The starting design is a 75-residue minibinder, modelled with its strands and helix lying against loops and strands of its target, a nuclear transport factor 2 family protein from Microbacterium. Every structure and binding outcome here is computed, not measured.

Target: MDELTWQDLQEIQELKAQYFYWMDNKKWEALRRVFTDDARFEGFPFEMTGPDDWVDGLRSFFTGVVSQHRGTNPRFRQVADRKVRGIWSMTDHLTWEPDAKVYRGIEIPGMYGLYGYGYYEEEYVRTEAGWRIEFMRLTRVRIDPLVDLKVPTPAYDTPAPTLDWV

Starting binder: MKRKVFRLDTENYDSKITLEKNGNGEYFVEVDSFDKKTGKTKKKTKKISKALFDFFLYFFSISLEFELLEEFDEN

Predicted structure:
């Protein structure tokens, strides 16, 4: 069994950064490529049988939602040849316009978003194409609604990030 | 039949959210809200998946802002 290198850890961290970037920017085809075909998921609020269903569930869920997902303070452990477990501290901040979104198909009046924190517990496998996520569990410690929040509307359109900057 | 009722009381709305599983294994969410400015109420009920029911139950149970008002379990 080859030992895990610093380059391996850097590549896994890059993979996870891509996960956040694609999800927050709604690049669902790119997001799908982060996962192996047999990837498994836990802690998500929809029925799924694999990564395609998981991506479709996110696409539906994030329609009309502005999201910012963050992962920090990762810890890694090699658990088998070409297989690594990781745990990340996570936070998310979701908002929607009052007129643009009924959250998950229901309306809770006055609710304009949510804030949560918890953990990603993941397994990564090294494939011929590089490292990929094979398992992802989202464990939430706290979720709170954002209510009655007065948030100034930006005076101008903000520029979109350049998807191929890196 | 199982159901739980949560309250979300904000500056502008006093809402009760009911999560219910009926005897046929169907799952529902109901939002009954009172608009504090108009004095009017609005109630909507929707059938939801088990996965979404479990998520709402979890979300409301671990939030500081949702208060459990009622819990009912009828065998």
């Amino acid at each position: 069994m080859d030992e895990l290198t610093w380059q391996d850890l850097q590549e896994i961290q890059e993979l996870k950064a891509q996960y956040f970037y694609w999800m927050d920017n709604k690049k669902w085809e790119a997001l799908r490529r982060v996962f192996t075909d047999d990837a498994r998921f836990e802690g998500f609020p929809f029925e799924m049988t694999g990564p395609d269903d998981w991506v479709d569930g996110l696409r539906s869920f994030f329609t009309g939602v502005v999201s910012q997902h963050r992962g920090t303070n990762p810890r890694f452990r090699q658990v088998a040849d070409r297989k690594v477990r990781g745990i990340w501290s996570m936070t998310d901040h979701l908002t929607w316009e009052p007129d643009a979104k009924v959250y998950r198909g229901i309306e809770i009046p006055g609710m304009y978003g949510l804030y949560g924190y918890g953990y990603y517990e993941e397994e990564y496998v090294r494939t011929e194409a590089g490292w990929r996520i094979e398992f992802m569990r989202l464990t939430r410690v706290r979720i709170d609604p954002l209510v009655d929040l007065k948030v100034p509307t930006p005076a101008y359109d903000t520029p979109a990030p350049t998807l191929d900057w890196v | 039949m199982k159901r739980k009722v949560f309250r979300l009381d904000t500056e502008n709305y006093d809402s009760k959210i009911t999560l219910e599983k009926n005897g046929n294994g169907e799952y529902f969410v109901e939002v009954d809200s009172f608009d504090k400015k108009t004095g009017k109420t609005k109630k909507k009920t929707k059938k939801i998946s088990k996965a979404l029911f479990d998520f709402f139950l979890y979300f409301f149970s671990i939030s500081l802002e949702f208060e459990l008002l009622e819990e009912f379990d009828e065998n």

The binder's strands meet the target loop carrying Ile106, Ile108 and Pro109. Its phenylalanine-rich helix reaches from that loop to target Pro45 and Ile143, while its own loops follow the target from Arg142 to Asp148.

What happens with F56N, at a helix position that rests against target Tyr103 and Ile106?

Result: The replacement is predicted to weaken binding. Asn56 keeps the Ile106 contact and hydrogen-bonds to the backbone of target Arg104, but loses Tyr103. The new bond probably cannot repay the loss of the ring.

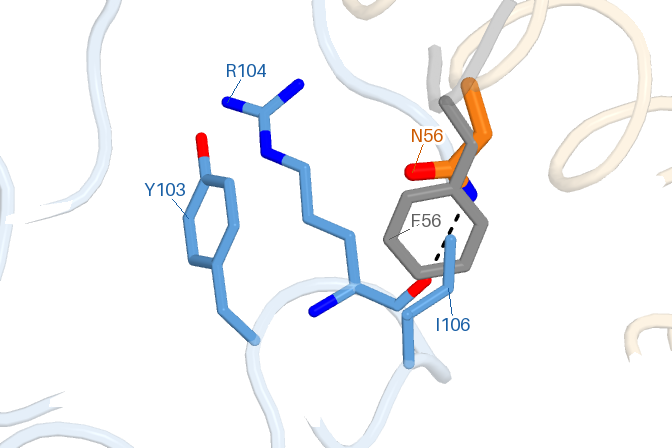
F56N beside target Tyr103, Arg104 and Ile106, with the old side chain gray, the new one orange and target residues blue. Here and below, any dashes link polar atoms that lie close in one sampled model; the text counts only contacts that most of the models share.

How does L8Y+F60H+E65L fare, given that the original residues touch target Val147, Ile108 and Pro145, respectively?

Result: A large predicted loss. The variant has no reliable placement on the target, so contacts cannot tell us which replacement is responsible.

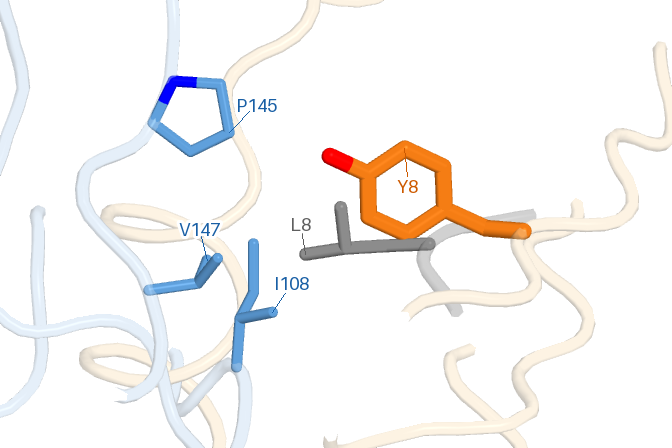
L8Y overlaid on the earlier pose, near target Ile108, Pro145 and Val147.

Binder Phe55 sits against target Pro45, Arg104 and Ile143. What does F55I do?

Result: It is strongly disfavored by the calculation, which finds no dependable binding arrangement. Isoleucine is shorter and branches near the backbone, so it may lack the reach or shape this helix position needs.

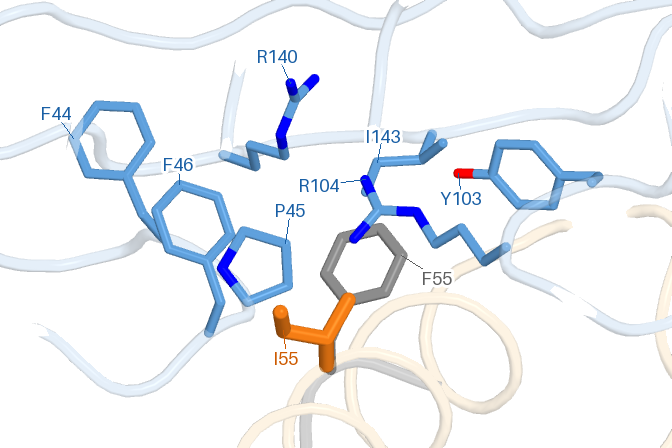
F55I overlaid on the earlier pose, near target Pro45, Arg104 and Ile143.

What about L8F+K46I+F59M? Binder Leu8 touches target Val147, Lys46 meets target Ile106 and hydrogen-bonds to the Gly105 backbone, and Phe59 contacts target Met111, Leu114, Ile143 and Asp144.

Result: This variant outperforms the start in silico and becomes the current lead. Phe8 adds target Ile108, Gly110 and Met111, Ile46 keeps Ile106 without the hydrogen bond, and Met59 retains Met111 and Ile143. Broader nonpolar contact may explain the gain, though no single replacement can claim it.

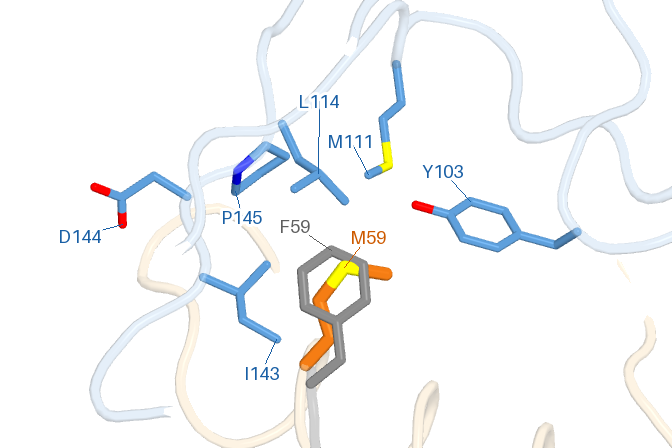
F59M among target Tyr103, Met111, Leu114 and Ile143.

Binder Phe56 still lies against target Tyr103 and Ile106. What comes of adding a hydroxyl with F56Y?

Result: The change is predicted to strengthen binding and is carried forward. Tyr56 contacts target Val102 and Ile106 and hydrogen-bonds to both backbones. Unlike asparagine, it offers a polar group while keeping the ring, which likely suits a loop exposing both backbone and greasy side chains.

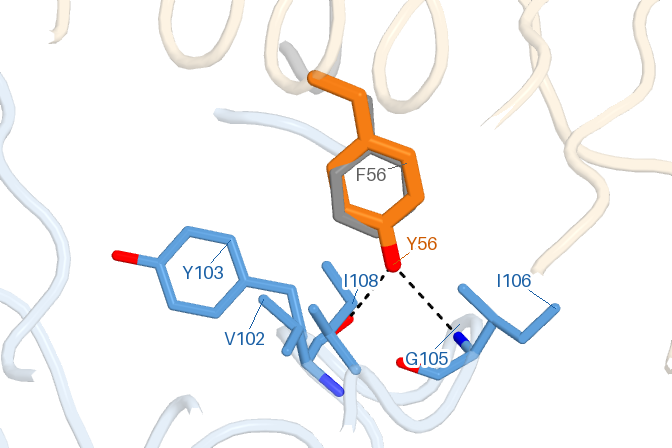
F56Y beside target Val102, Tyr103 and Ile106.

How does F8L+E11D+F55M compare? Binder Phe8 touches target Ile108, Gly110, Met111, Pro145 and Val147. Glu11 makes a backbone hydrogen bond to the similarly charged target Asp148, and Phe55 now meets target Pro45, Tyr103, Arg140 and Ile143.

Result: A predicted gain, making this the current lead. Met55 lies among target Pro45, Phe46, Phe61 and Tyr103, where a flexible chain may fit well between the rings. The restored Leu8 only grazes the target, Asp11 keeps the backbone bond, and neighboring Asn12 gains a hydrogen bond to target Asp148. The individual contributions remain unresolved.

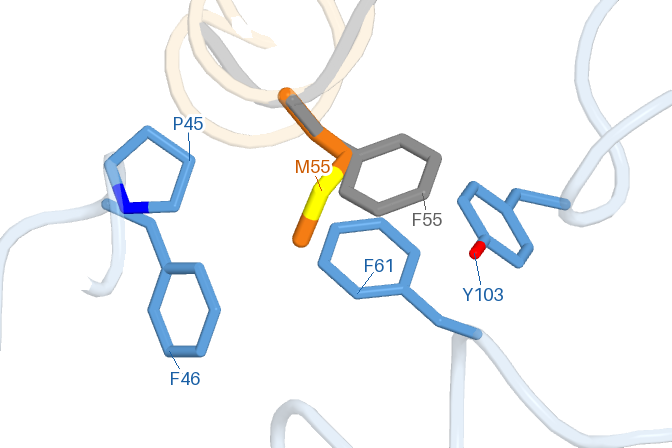
F55M near target Pro45, Phe46, Phe61 and Tyr103, with the old binder overlaid on the new pose.

What follows from N12D+Y58Q+E65H? Binder Asn12 hydrogen-bonds to target Asp148, Tyr58 leans on target Pro45, Arg140 and Ile143, and Glu65 touches target Asp144 and Pro145.

Result: The combination is expected to hurt. Asp12 loses the bonds to Asp148, and Gln58 trades the ring's contacts for a hydrogen bond to the Arg140 backbone. These losses may outweigh any relief from His65 removing a negative charge beside Asp144.

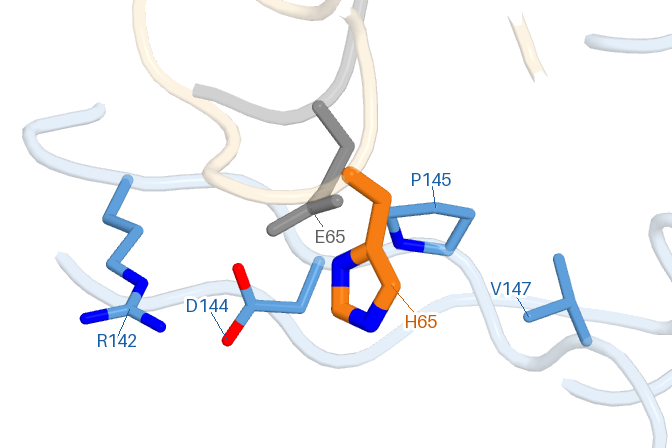
E65H near target Arg142, Asp144 and Pro145.

Binder Val29, on the third strand, touches target Ile106. What is the effect of V29A?

Result: Binding is predicted to weaken sharply. Ala29 still reaches Ile106, so the contacts do not readily explain the size of the drop. Valine may support the strand and its surroundings better.

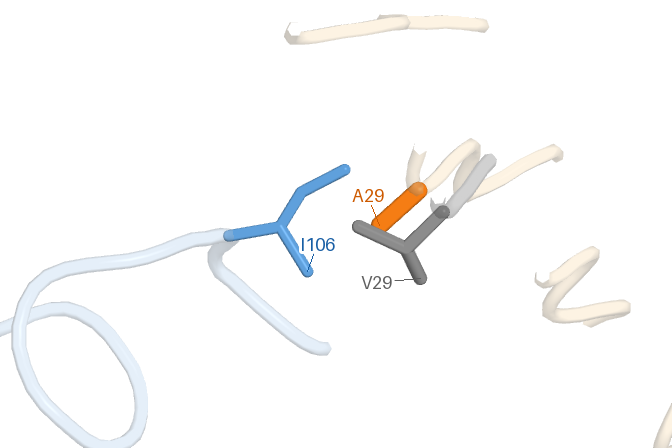
V29A beside target Ile106.

Where does I17Y+K44F+Y58P land? Binder Ile17 grazes target Ile108, Lys44 rests on target Ile106, and Tyr58 covers target Pro45, Arg140 and Ile143.

Result: It badly underperforms the current lead in silico, with no trustworthy pose. Proline tends to disrupt helices and is a plausible cause, but either bulky strand replacement could contribute.

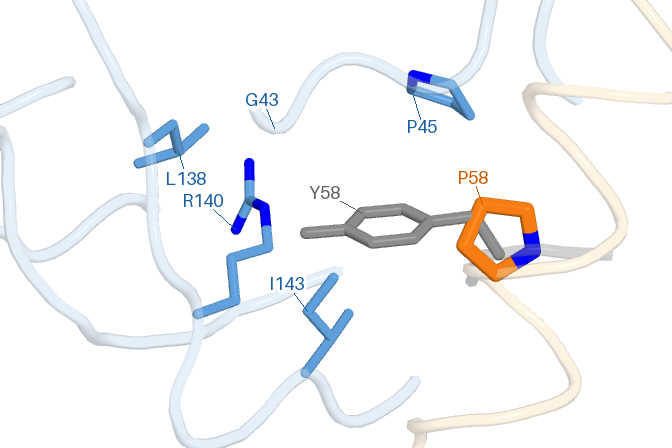
Y58P overlaid on the earlier pose, near target Pro45, Arg140 and Ile143.

What does the calculation make of N12I+V31M+E65R? The outgoing residues hydrogen-bond to target Asp148, touch Ile106, and lie against Asp144 and Pro145, respectively.

Result: The variant is strongly disfavored. Met31 adds target Ile108 and Pro109, and Arg65 forms a salt bridge with target Asp148. However, Ile12 makes no lasting contact, and binder Thr10 also loses its bond to Asp148. That hydrogen-bond network may matter more than the additions.

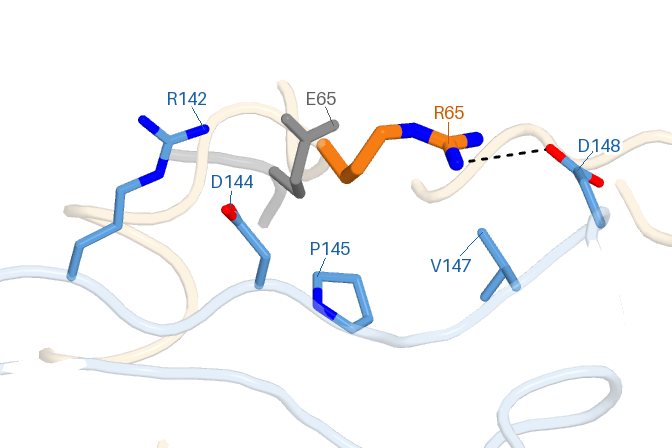
E65R near target Asp144, Pro145 and Asp148.

And K44E+I46N+Y58S? Binder Lys44 and Ile46, on the fourth strand, both touch target Ile106, with Ile46 also meeting Gly105. Tyr58 spans target Pro45, Arg140 and Ile143.

Result: A predicted loss. Asn46 hydrogen-bonds to the Gly105 backbone, but Glu44 sits near the negative target Glu107 and Ser58 falls out of steady contact. Repulsion and lost packing are both possible causes.

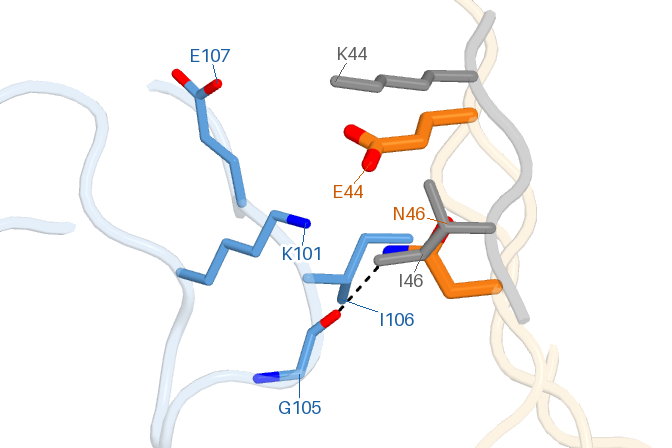
K44E+I46N beside target Gly105, Ile106 and Glu107.

Binder Phe60 reaches from the helix to target Ile108. How does F60L perform?

Result: It underperforms in silico. Leu60 has no consistent contact with the target, suggesting that the ring's extra reach matters.

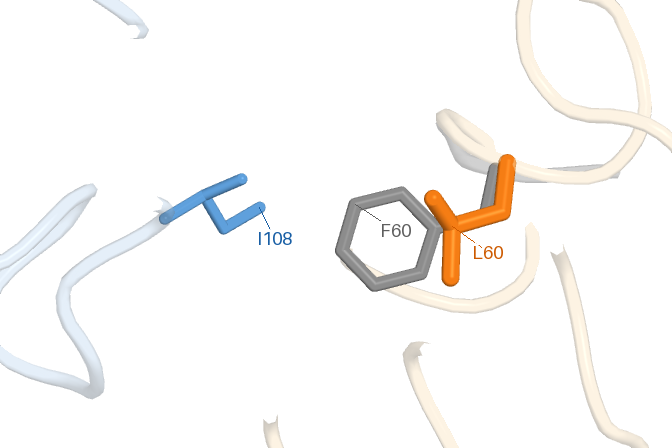
F60L beside target Ile108.

What happens with T10S+S33R+Y56L? Binder Thr10 touches target Val147 and hydrogen-bonds to Asp148, Ser33 meets target Pro109, and Tyr56 bonds to the backbones of target Val102 and Ile106.

Result: This set is expected to hurt considerably. The binder shifts, and although Arg33 forms a salt bridge with target Glu107, Ser10 and Leu56 only skim the surface. Losing both anchors probably outweighs the new charge pair.

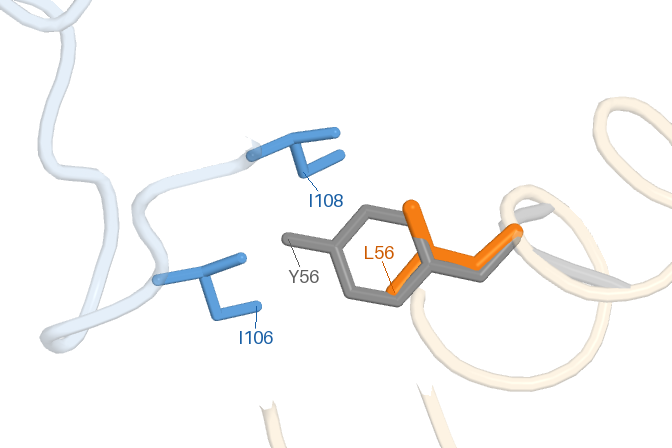
Y56L near target Ile106 and Ile108, with the old binder overlaid on the new pose.

How about M55Q+Y56E+E65G? Binder Met55 sits among target Pro45, Phe46, Phe61 and Tyr103, Tyr56 holds target Val102 and Ile106, and Glu65 touches target Asp144 and Pro145.

Result: The predicted loss is large, and the pose moves. Gln55 hydrogen-bonds to target Arg104 instead, Glu56 touches Ile106 without the backbone bonds, and Gly65 makes no stable contact. Polar side chains seem a poor match for the largely nonpolar surface under the helix.

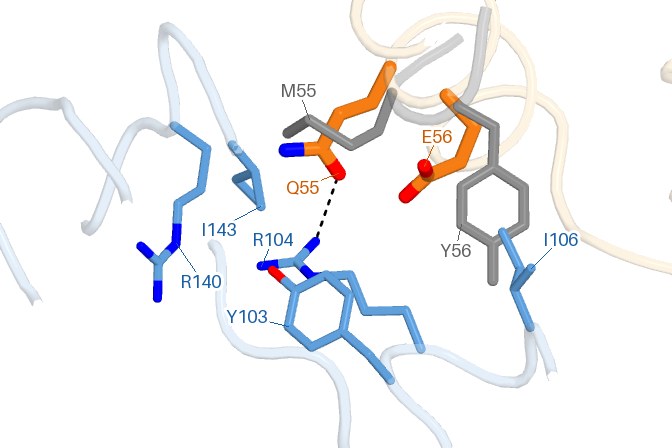
M55Q+Y56E near target Tyr103, Arg104 and Ile106, with the old binder overlaid on the new pose.

Binder Ile46 lies against target Gly105 and Ile106. What does I46Y bring?

Result: It is predicted to weaken binding substantially. Tyr46 keeps Ile106 and hydrogen-bonds to the backbone of target Glu107, but binder Val31 loses Ile106 and binder Asn12 loses a bond to target Asp148. Accommodating the ring may disturb the fit elsewhere.

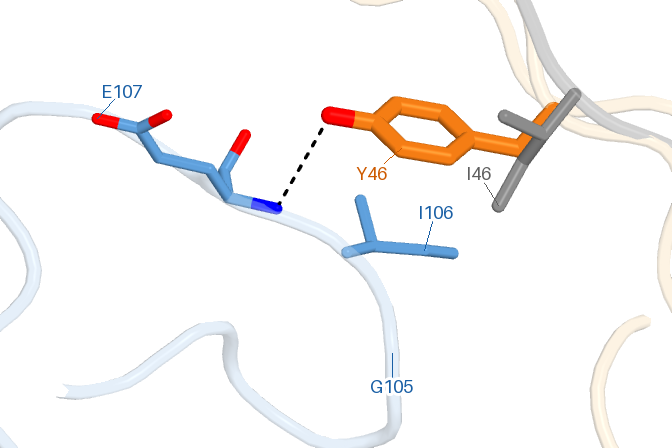
I46Y near target Gly105, Ile106 and Glu107, with the old binder overlaid on the new pose.

Binder Asn12 touches and hydrogen-bonds to target Asp148. What does a positive charge do here, with N12K?

Result: Predicted binding is essentially unchanged, and the current lead stays. Lys12 keeps the backbone bond to Asp148 and swaps the other hydrogen bond for one to the backbone of target Leu149, apparently an even trade.

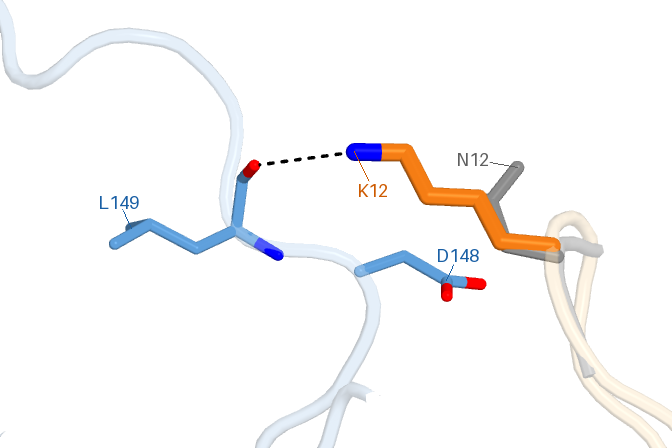
N12K beside target Asp148 and Leu149.

The best design overall is E11D+K46I+F55M+F56Y+F59M, which far outperforms the start in silico and has a confidently predicted interface.

Final binder: MKRKVFRLDTDNYDSKITLEKNGNGEYFVEVDSFDKKTGKTKKKTIKISKALFDMYLYMFSISLEFELLEEFDEN

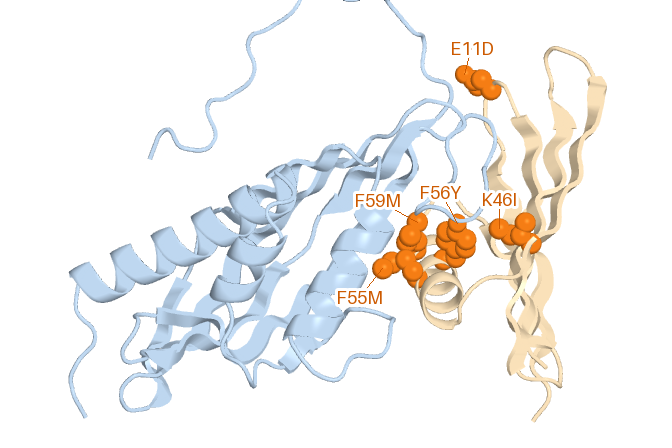
The final complex, with the target pale blue, the binder pale orange and side chains that differ from the start as orange spheres.

For this target, the predictions favor nonpolar cover for its Ile106 and Ile108, supplied by binder Val29, Val31, Ile46 and Phe60. Tyrosine is preferred at binder position 56, where it combines packing with hydrogen bonds to the target backbone. Methionine at 55 appears to suit the target's aromatic patch, and tyrosine at 58 its Pro45, Arg140 and Ile143, though both readings rest on combined replacements. The binder loop at 10 to 12 does best when hydrogen-bonded to target Asp148, with either asparagine or lysine at 12.

The calculations argue against shrinking binder positions 29 or 60, removing the ring at 56, or placing isoleucine at 55 or tyrosine at 46. Proline in the helix also looks risky. Across these variants, a new hydrogen bond or salt bridge seldom makes up for lost packing or lost anchors.